The target was a peptidase S24/S26A/S26B/S26C domain-containing protein from Caldilineaceae.

Target sequence: MQARNNMQTAACITVTGWSMAPALRPGDRVLLADGPLRVGAVVVVAAPQRLLVHRVVAFVAARDGSEPGFVITRGDGVRHCDAPSPLASVLGRVVAVERNGRRRPVPERLRTPRWLVRMAVRWQQKQQRHRWK

Starting minibinder sequence: SDEEIEALMYYYQGKNGDDDDLSPEERKAKRKKAKKAHKKYIKALKKLAKKLPPDQAALLAKVIARLQ

Predicted complex (target, then binder):
Amino acid sequence: MQARNNMQTAACITVTGWSMAPALRPGDRVLLADGPLRVGAVVVVAAPQRLLVHRVVAFVAARDGSEPGFVITRGDGVRHCDAPSPLASVLGRVVAVERNGRRRPVPERLRTPRWLVRMAVRWQQKQQRHRWK
Amino acid sequence: SDEEIEALMYYYQGKNGDDDDLSPEERKAKRKKAKKAHKKYIKALKKLAKKLPPDQAALLAKVIARLQ
């Protein structure tokens, strides 16, 4: 039988680590949807070696500054931000977590201090400038 | 690596201001590195898709097309 509901609903991704504790635990299944992204959303990003389930902490402007070109993510339980990812590399926004057969919403609150986010963005901009000069 | 990440960002961010400060040879080298990083990134994602369940692989395939 064709799994029409799975093809029409968002894909489920199983959480395997503790980087998003306490919001996500190993074994949790995250449900994805399309939609506008905002700081605080939890997203799945296509990294070279794995799908990464982390929280959006910042956007880096595209060439003209009018639209975000990159997203910066961070695991809630991890000290450092991830390397920037192209916005196009986002598979979807996490809209629900399934745990023990129960579906519950994911908090979209940013818990990272704004100054730390600002520092991470400035670090990325600094690296771009220095590497090419 | 940090160098590969930077090259990938250059590929997707466009040429905002940096080309004016570079010689023709430096610009050519920067674009070459960016294309190489992009190809490597796409190749890695395609390998990842082969390891994923069908529904996740289908989503990633859409993303890969978008990234090219």

Every structure and outcome here was computed, and none was measured in an experiment.

## Candidate 1

The first candidate had phenylalanine in place of Leu60, a residue in the binder's third helix that only grazed the target's Ala46 and Leu91. The modelled interaction got much weaker. The ring packed against both residues and the target's Leu51, but the binder's Tyr41 lost its hydrogen bond to the target's Ala46 backbone. The extra bulk probably disturbed the neighbouring fit.

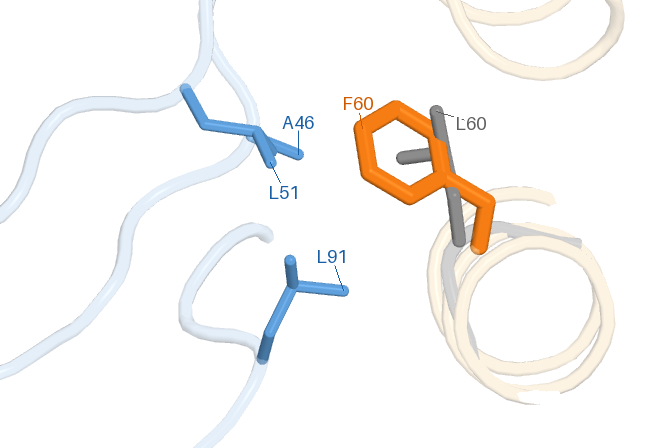
Phenylalanine (orange) in place of the binder's Leu60 (gray), with the target's Ala46, Leu51 and Leu91 in blue. Each close-up shows one of several predicted models, with close polar atoms joined by dashes; the text counts only contacts that most of the models share.

## Candidate 2

Next came lysine in place of Arg66, which reached from the third helix to hydrogen-bond with the target's backbone at Ala88 and Val90. The strength of the modelled interaction hardly changed. Lysine merely brushed Ala88, so those bonds seemed dispensable. The starting design was kept.

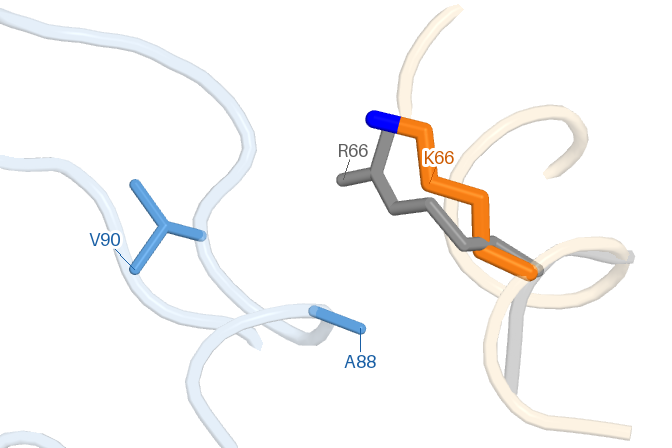
Lysine in place of Arg66, with the target's Ala88 and Val90.

## Candidate 3

This candidate paired valine in place of Leu52 with isoleucine in place of Val63. The loop leucine had touched the target's Leu51, and the third-helix valine its Ser89 and Leu91. Together they made the modelled interaction far weaker. Isoleucine kept both partners, while the shorter loop residue lost contact, and the binder's Gln56 lost its hydrogen bond to the target's Cys12 backbone. Either replacement could have been responsible.

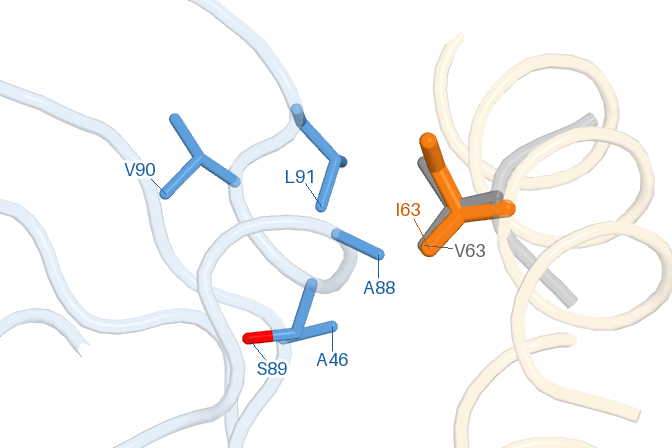
Isoleucine in place of Val63, with the target's Ser89 and Leu91.

## Candidate 4

Near the end of the third helix, phenylalanine went in place of Leu67, which rested on the target's Pro86, Ala88 and Ser89. A much weaker modelled interaction followed. The ring touched the same residues, so the contacts did not explain the loss.

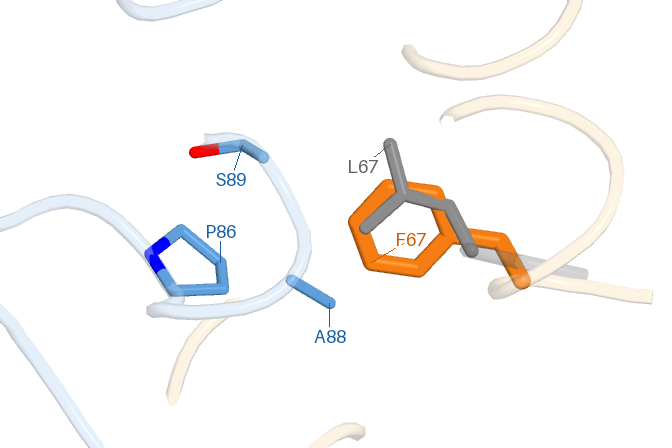
Phenylalanine in place of Leu67, with the target's Pro86, Ala88 and Ser89.

## Candidate 5

Here the binder carried glutamate in place of Asp2 in its first helix and tyrosine in place of Lys30 in its second. The aspartate had formed a salt bridge with the target's Arg131, and the lysine had lain against its Trp132. The modelled interaction weakened. Tyrosine packed on both and hydrogen-bonded to the Arg131 backbone, but glutamate found no lasting partner. The separate effects remained unclear.

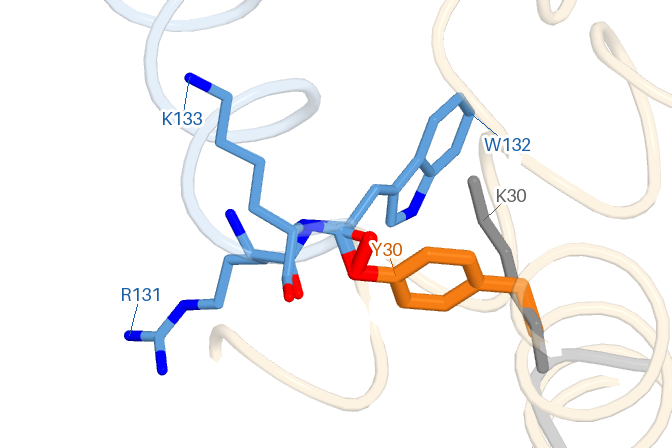
Tyrosine in place of Lys30, with the target's Arg131 and Trp132.

## Candidate 6

Arginine was tried in place of Leu48, a second-helix residue lying against the target's Gln49, Arg50 and Leu51. This weakened the modelled interaction sharply. Arginine kept those neighbours and added a hydrogen bond to the Gln49 backbone, but the binder's Leu52 lost the target's Leu51. A positive charge beside the target's Arg50 may have been unwelcome.

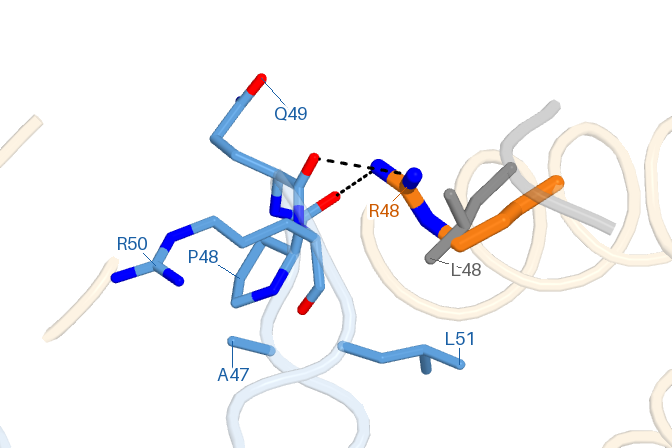
Arginine in place of Leu48, with the target's Gln49, Arg50 and Leu51.

## Candidate 7

Also in the second helix, leucine went in place of Lys33, which had no regular contact with the target. The modelled interaction stayed about as strong. Leucine reached the target's Trp132, while the salt bridge from the binder's Asp2 disappeared, perhaps offsetting any gain. The starting sequence remained the best design so far.

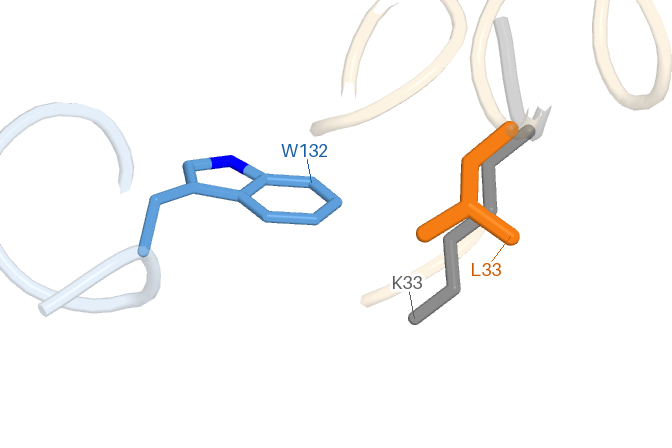
Leucine in place of Lys33, with the target's Trp132.

## Candidate 8

The first helix then received glutamate in place of Ile5 and histidine in place of Met9. Isoleucine had touched the target's Ala83, and methionine its Phe70, Pro84 and Gln128. The modelled interaction got stronger, and both replacements were carried forward in the best design so far.

The binder shifted, with histidine hydrogen-bonding to the target's Gln128 and packing on its Arg131, while glutamate made no stable contact. The binder's Leu8 now met the target's Pro48, and the binder's Tyr11 hydrogen-bonded to the target's Glu67 and lay against its Pro86. This reseating of the helix probably helped, though neither replacement could be credited alone.

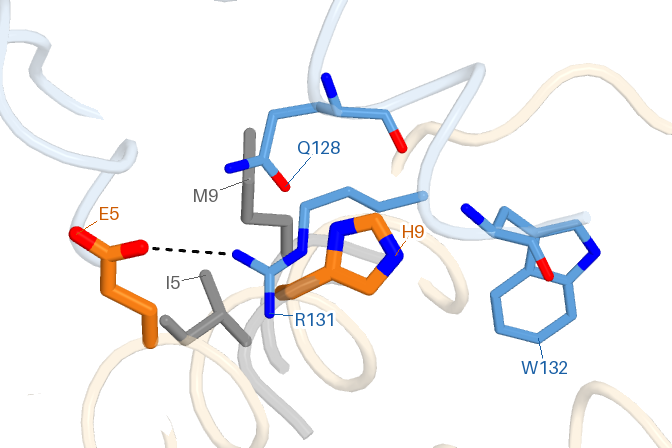
Histidine in place of Met9 and glutamate in place of Ile5, with the old binder overlaid on the new pose beside the target's Gln128, Arg131 and Trp132.

## Candidate 9

On that background, lysine went in place of Glu5, the first-helix residue that now had no steady partner. The modelled interaction became weaker. Lysine skimmed the target's Ala83, the binder moved, and its His9 lost the target's Gln128. Reversing the charge near the target's Arg131 may have unsettled the helix.

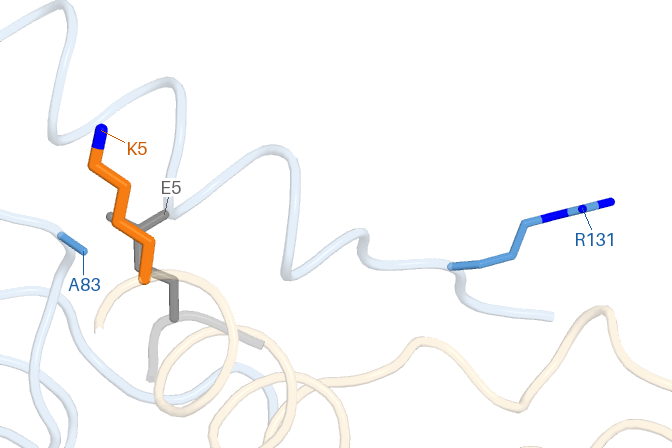
Lysine in place of Glu5, with the target's Ala83 and Arg131.

## Candidate 10

Methionine in place of Asp18 came with isoleucine in place of Leu67. The loop aspartate had made a salt bridge with the target's Arg63, and the leucine had covered its Pro86, Ala88 and Ser89. The result was a weaker modelled interaction. In a shifted pose, methionine lay against the target's Arg63 and Gln128, and isoleucine retained only Ala88. The lost charge pair, the reduced packing or both could have mattered.

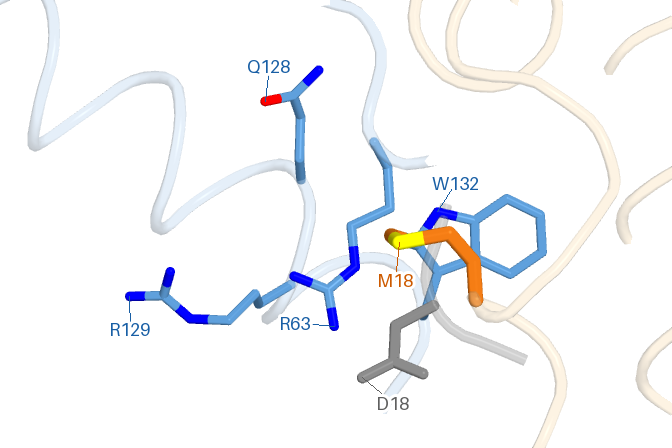
Methionine in place of Asp18, with the old binder overlaid on the new pose beside the target's Arg63 and Gln128.

## Candidate 11

Alanine was put in place of Val63, the third-helix contact for the target's Ser89 and Leu91. The modelled interaction was essentially unchanged, and valine stayed. Alanine only brushed the target's Ala88 and Leu91, suggesting that close packing here contributed little.

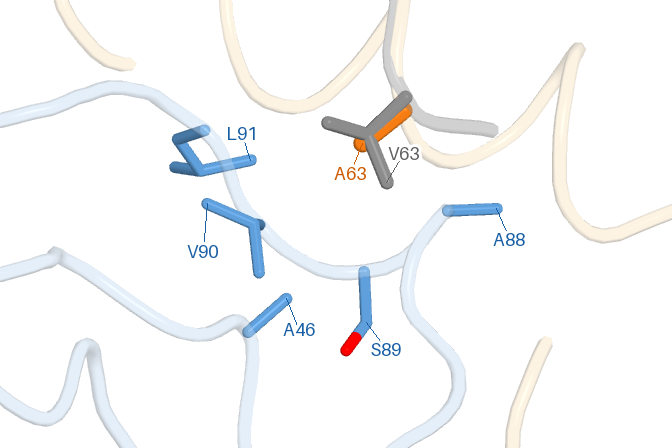
Alanine in place of Val63, with the target's Ala88, Ser89 and Leu91.

## Candidate 12

This candidate combined proline in place of Ala44, which touched the target's Pro48 from the second helix, with alanine in place of Leu67, which sat on the target's Pro86, Ala88 and Ser89. The modelled interaction got far weaker, and the binder could not be placed reliably. Proline may have disrupted the helix, and alanine may have removed needed packing, but there were no dependable contacts to check either idea.

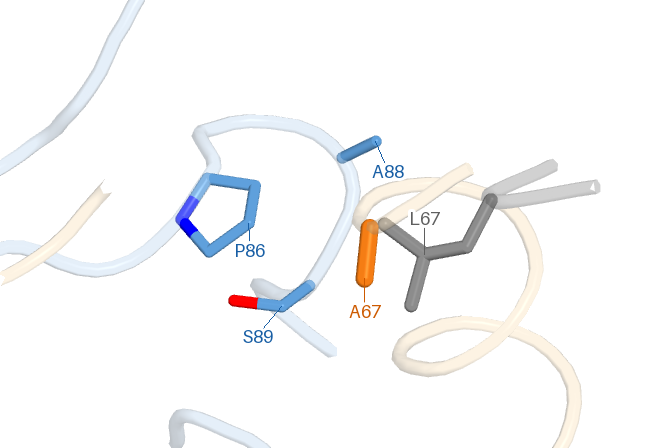
Alanine in place of Leu67, with the variant overlaid on the earlier pose beside the target's Pro86, Ala88 and Ser89.

## Candidate 13

Glutamate went in place of Tyr41, a second-helix residue that hydrogen-bonded to the target's Ala46 backbone and packed against its Pro48 and Pro86. The modelled interaction weakened greatly. Glutamate scarcely reached Pro48, and the binder shifted, losing first-helix contacts too. Aromatic rings pack well against prolines, and a shorter, charged side chain was probably a poor substitute.

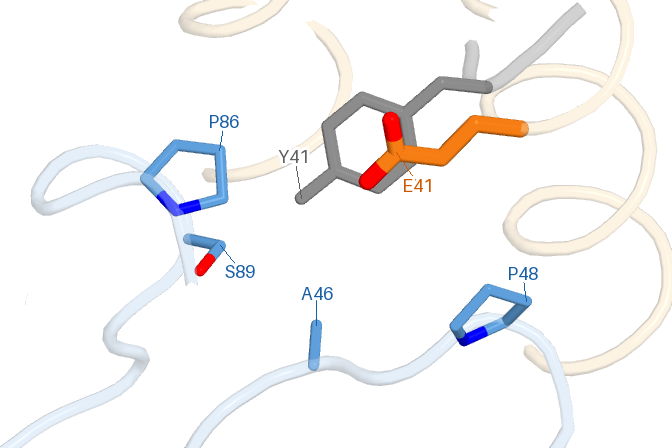
Glutamate in place of Tyr41, with the target's Ala46, Pro48 and Pro86.

## Candidate 14

Next were phenylalanine in place of His9 and glycine in place of Ala44. Histidine had engaged the target's Gln128 and Arg131, and alanine its Pro48. The modelled interaction held roughly level, and neither replacement was kept. Glycine lost contact, while phenylalanine settled on the target's Phe70 and Pro84 in a shifted pose. New packing may have balanced the hydrogen bonds lost from the binder's His9 and Tyr11.

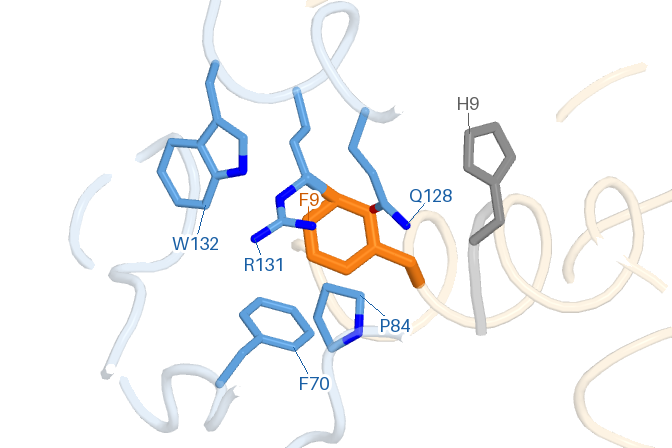
Phenylalanine in place of His9, with the target's Phe70, Pro84, Gln128 and Arg131.

## Candidate 15

In the first helix, glutamate was tried in place of Lys15. The lysine had packed on the target's Phe70, hydrogen-bonded to its Ser66 and shared a backbone hydrogen bond with its Arg63. This left the modelled interaction weaker. Glutamate sat close to the target's Glu67, and repulsion between the two acids plausibly drove the accompanying shift, in which the binder's His9 lost its partners.

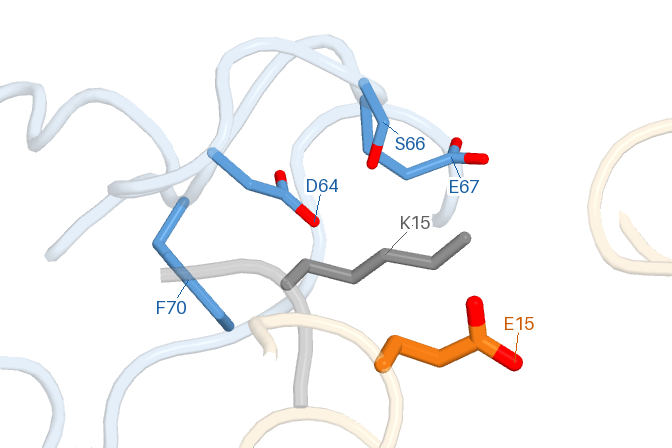
Glutamate in place of Lys15, with the target's Ser66, Glu67 and Phe70.

## Candidate 16

One turn earlier, arginine went in place of Tyr12, whose ring lay against the target's Phe70, Pro84 and Gln128. The modelled interaction lost strength. Arginine held no lasting contact, and the binder shifted, again pulling its His9 away. This largely nonpolar patch seemed to suit a ring better than a flexible, charged chain.

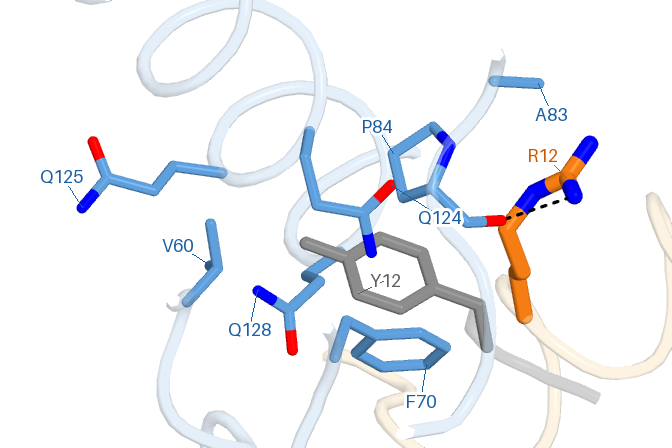
Arginine in place of Tyr12, with the target's Phe70, Pro84 and Gln128.

## Candidate 17

Isoleucine was tried in place of Lys15, the first-helix residue that contacted the target's Arg63, Ser66 and Phe70. The modelled interaction grew stronger, making this the best design so far. Isoleucine packed against the target's Ala62 and Phe70, and the binder's Asn16 gained a hydrogen bond to the target's Ala61 backbone. Since it outdid both lysine and glutamate, the site probably favored nonpolar packing over either charge.

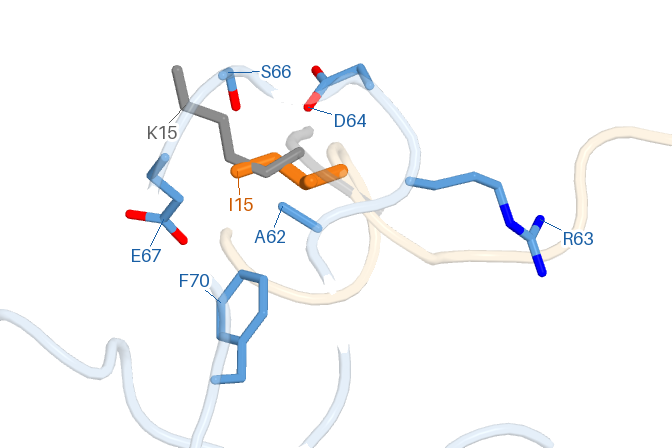
Isoleucine in place of Lys15, with the target's Ala62, Arg63 and Phe70.

## Candidate 18

With Ile15 retained, the binder took tyrosine in place of Leu8 and asparagine in place of Asp18. The first-helix leucine had rested on the target's Pro48 and Pro86, while the loop aspartate by now only grazed its Arg63 and Arg129. The modelled interaction came out much weaker. Tyrosine left Pro48 and hydrogen-bonded to the target's Ser85, and asparagine made a backbone hydrogen bond with its Gln125. The binder's His9, Tyr11 and Ile15 each lost a contact, which may have outweighed those gains, though neither replacement was tested alone.

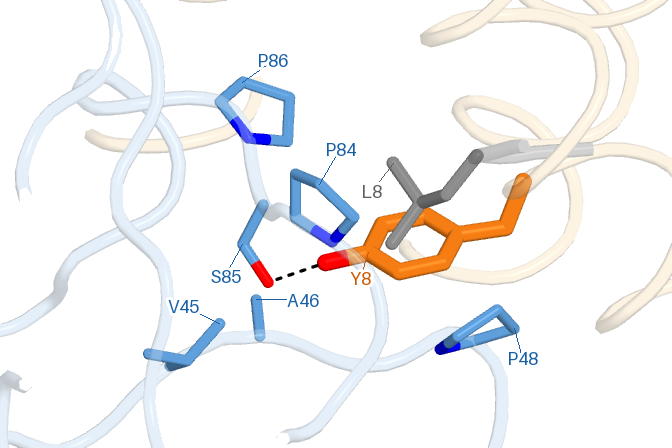
Tyrosine in place of Leu8, with the target's Pro48, Ser85 and Pro86.

## Candidate 19

Valine went in place of Gly17, a loop residue whose backbone hydrogen-bonded to the target's Arg63. The modelled interaction got weaker. Valine made only glancing contact with Arg63, and although the binder's Asp2 regained its salt bridge, its Tyr11 lost packing on the target's Glu67 and Phe70. The loop may have needed a backbone shape that glycine adopts more easily.

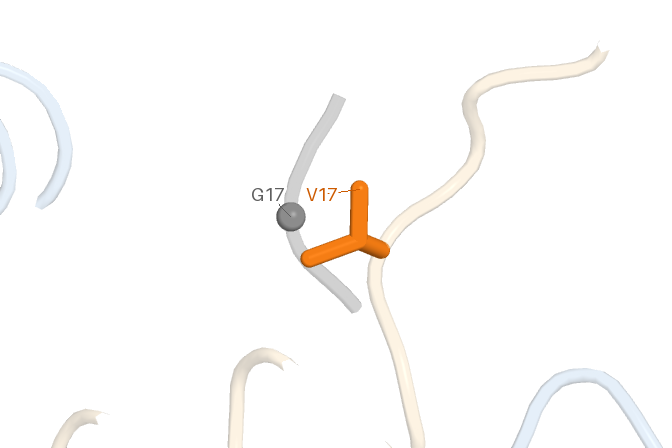
Valine in place of the binder's Gly17.

## What the predictions favored

The best design overall was candidate 17, with glutamate in place of Ile5, histidine in place of Met9 and isoleucine in place of Lys15. Its modelled interaction was stronger than the starting design's, and its interface was predicted with confidence.

Final sequence: SDEEEEALHYYYQGINGDDDDLSPEERKAKRKKAKKAHKKYIKALKKLAKKLPPDQAALLAKVIARLQ

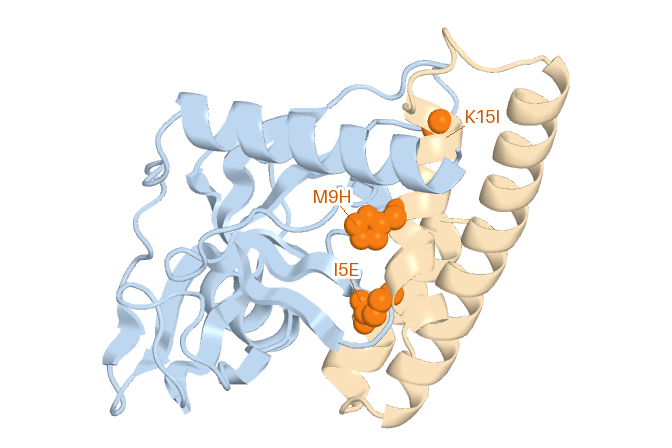
The final complex, with the target pale blue, the binder pale orange and the side chains that differ from the start as orange spheres.

In the binder's first helix, the predictions favored an aromatic ring at position 12 and a nonpolar side chain at 15, both against the target's Phe70, followed by glycine at 17 in the loop. Glutamate at 5 and histidine at 9 helped as a pair, although histidine was not the only workable choice. In the other helices, they favored tyrosine at 41 against the target's Pro48 and Pro86, and leucine at binder positions 48, 60 and 67. Positions 33, 63 and 66 were more forgiving, accepting leucine, alanine and lysine respectively.

The predictions argued against phenylalanine at binder positions 60 and 67, positive charge at 5, 12 and 48, and negative charge at 15 and 41. Extra contacts alone did not ensure a stronger modelled interaction, because the fit of the surrounding interface appeared to matter as much.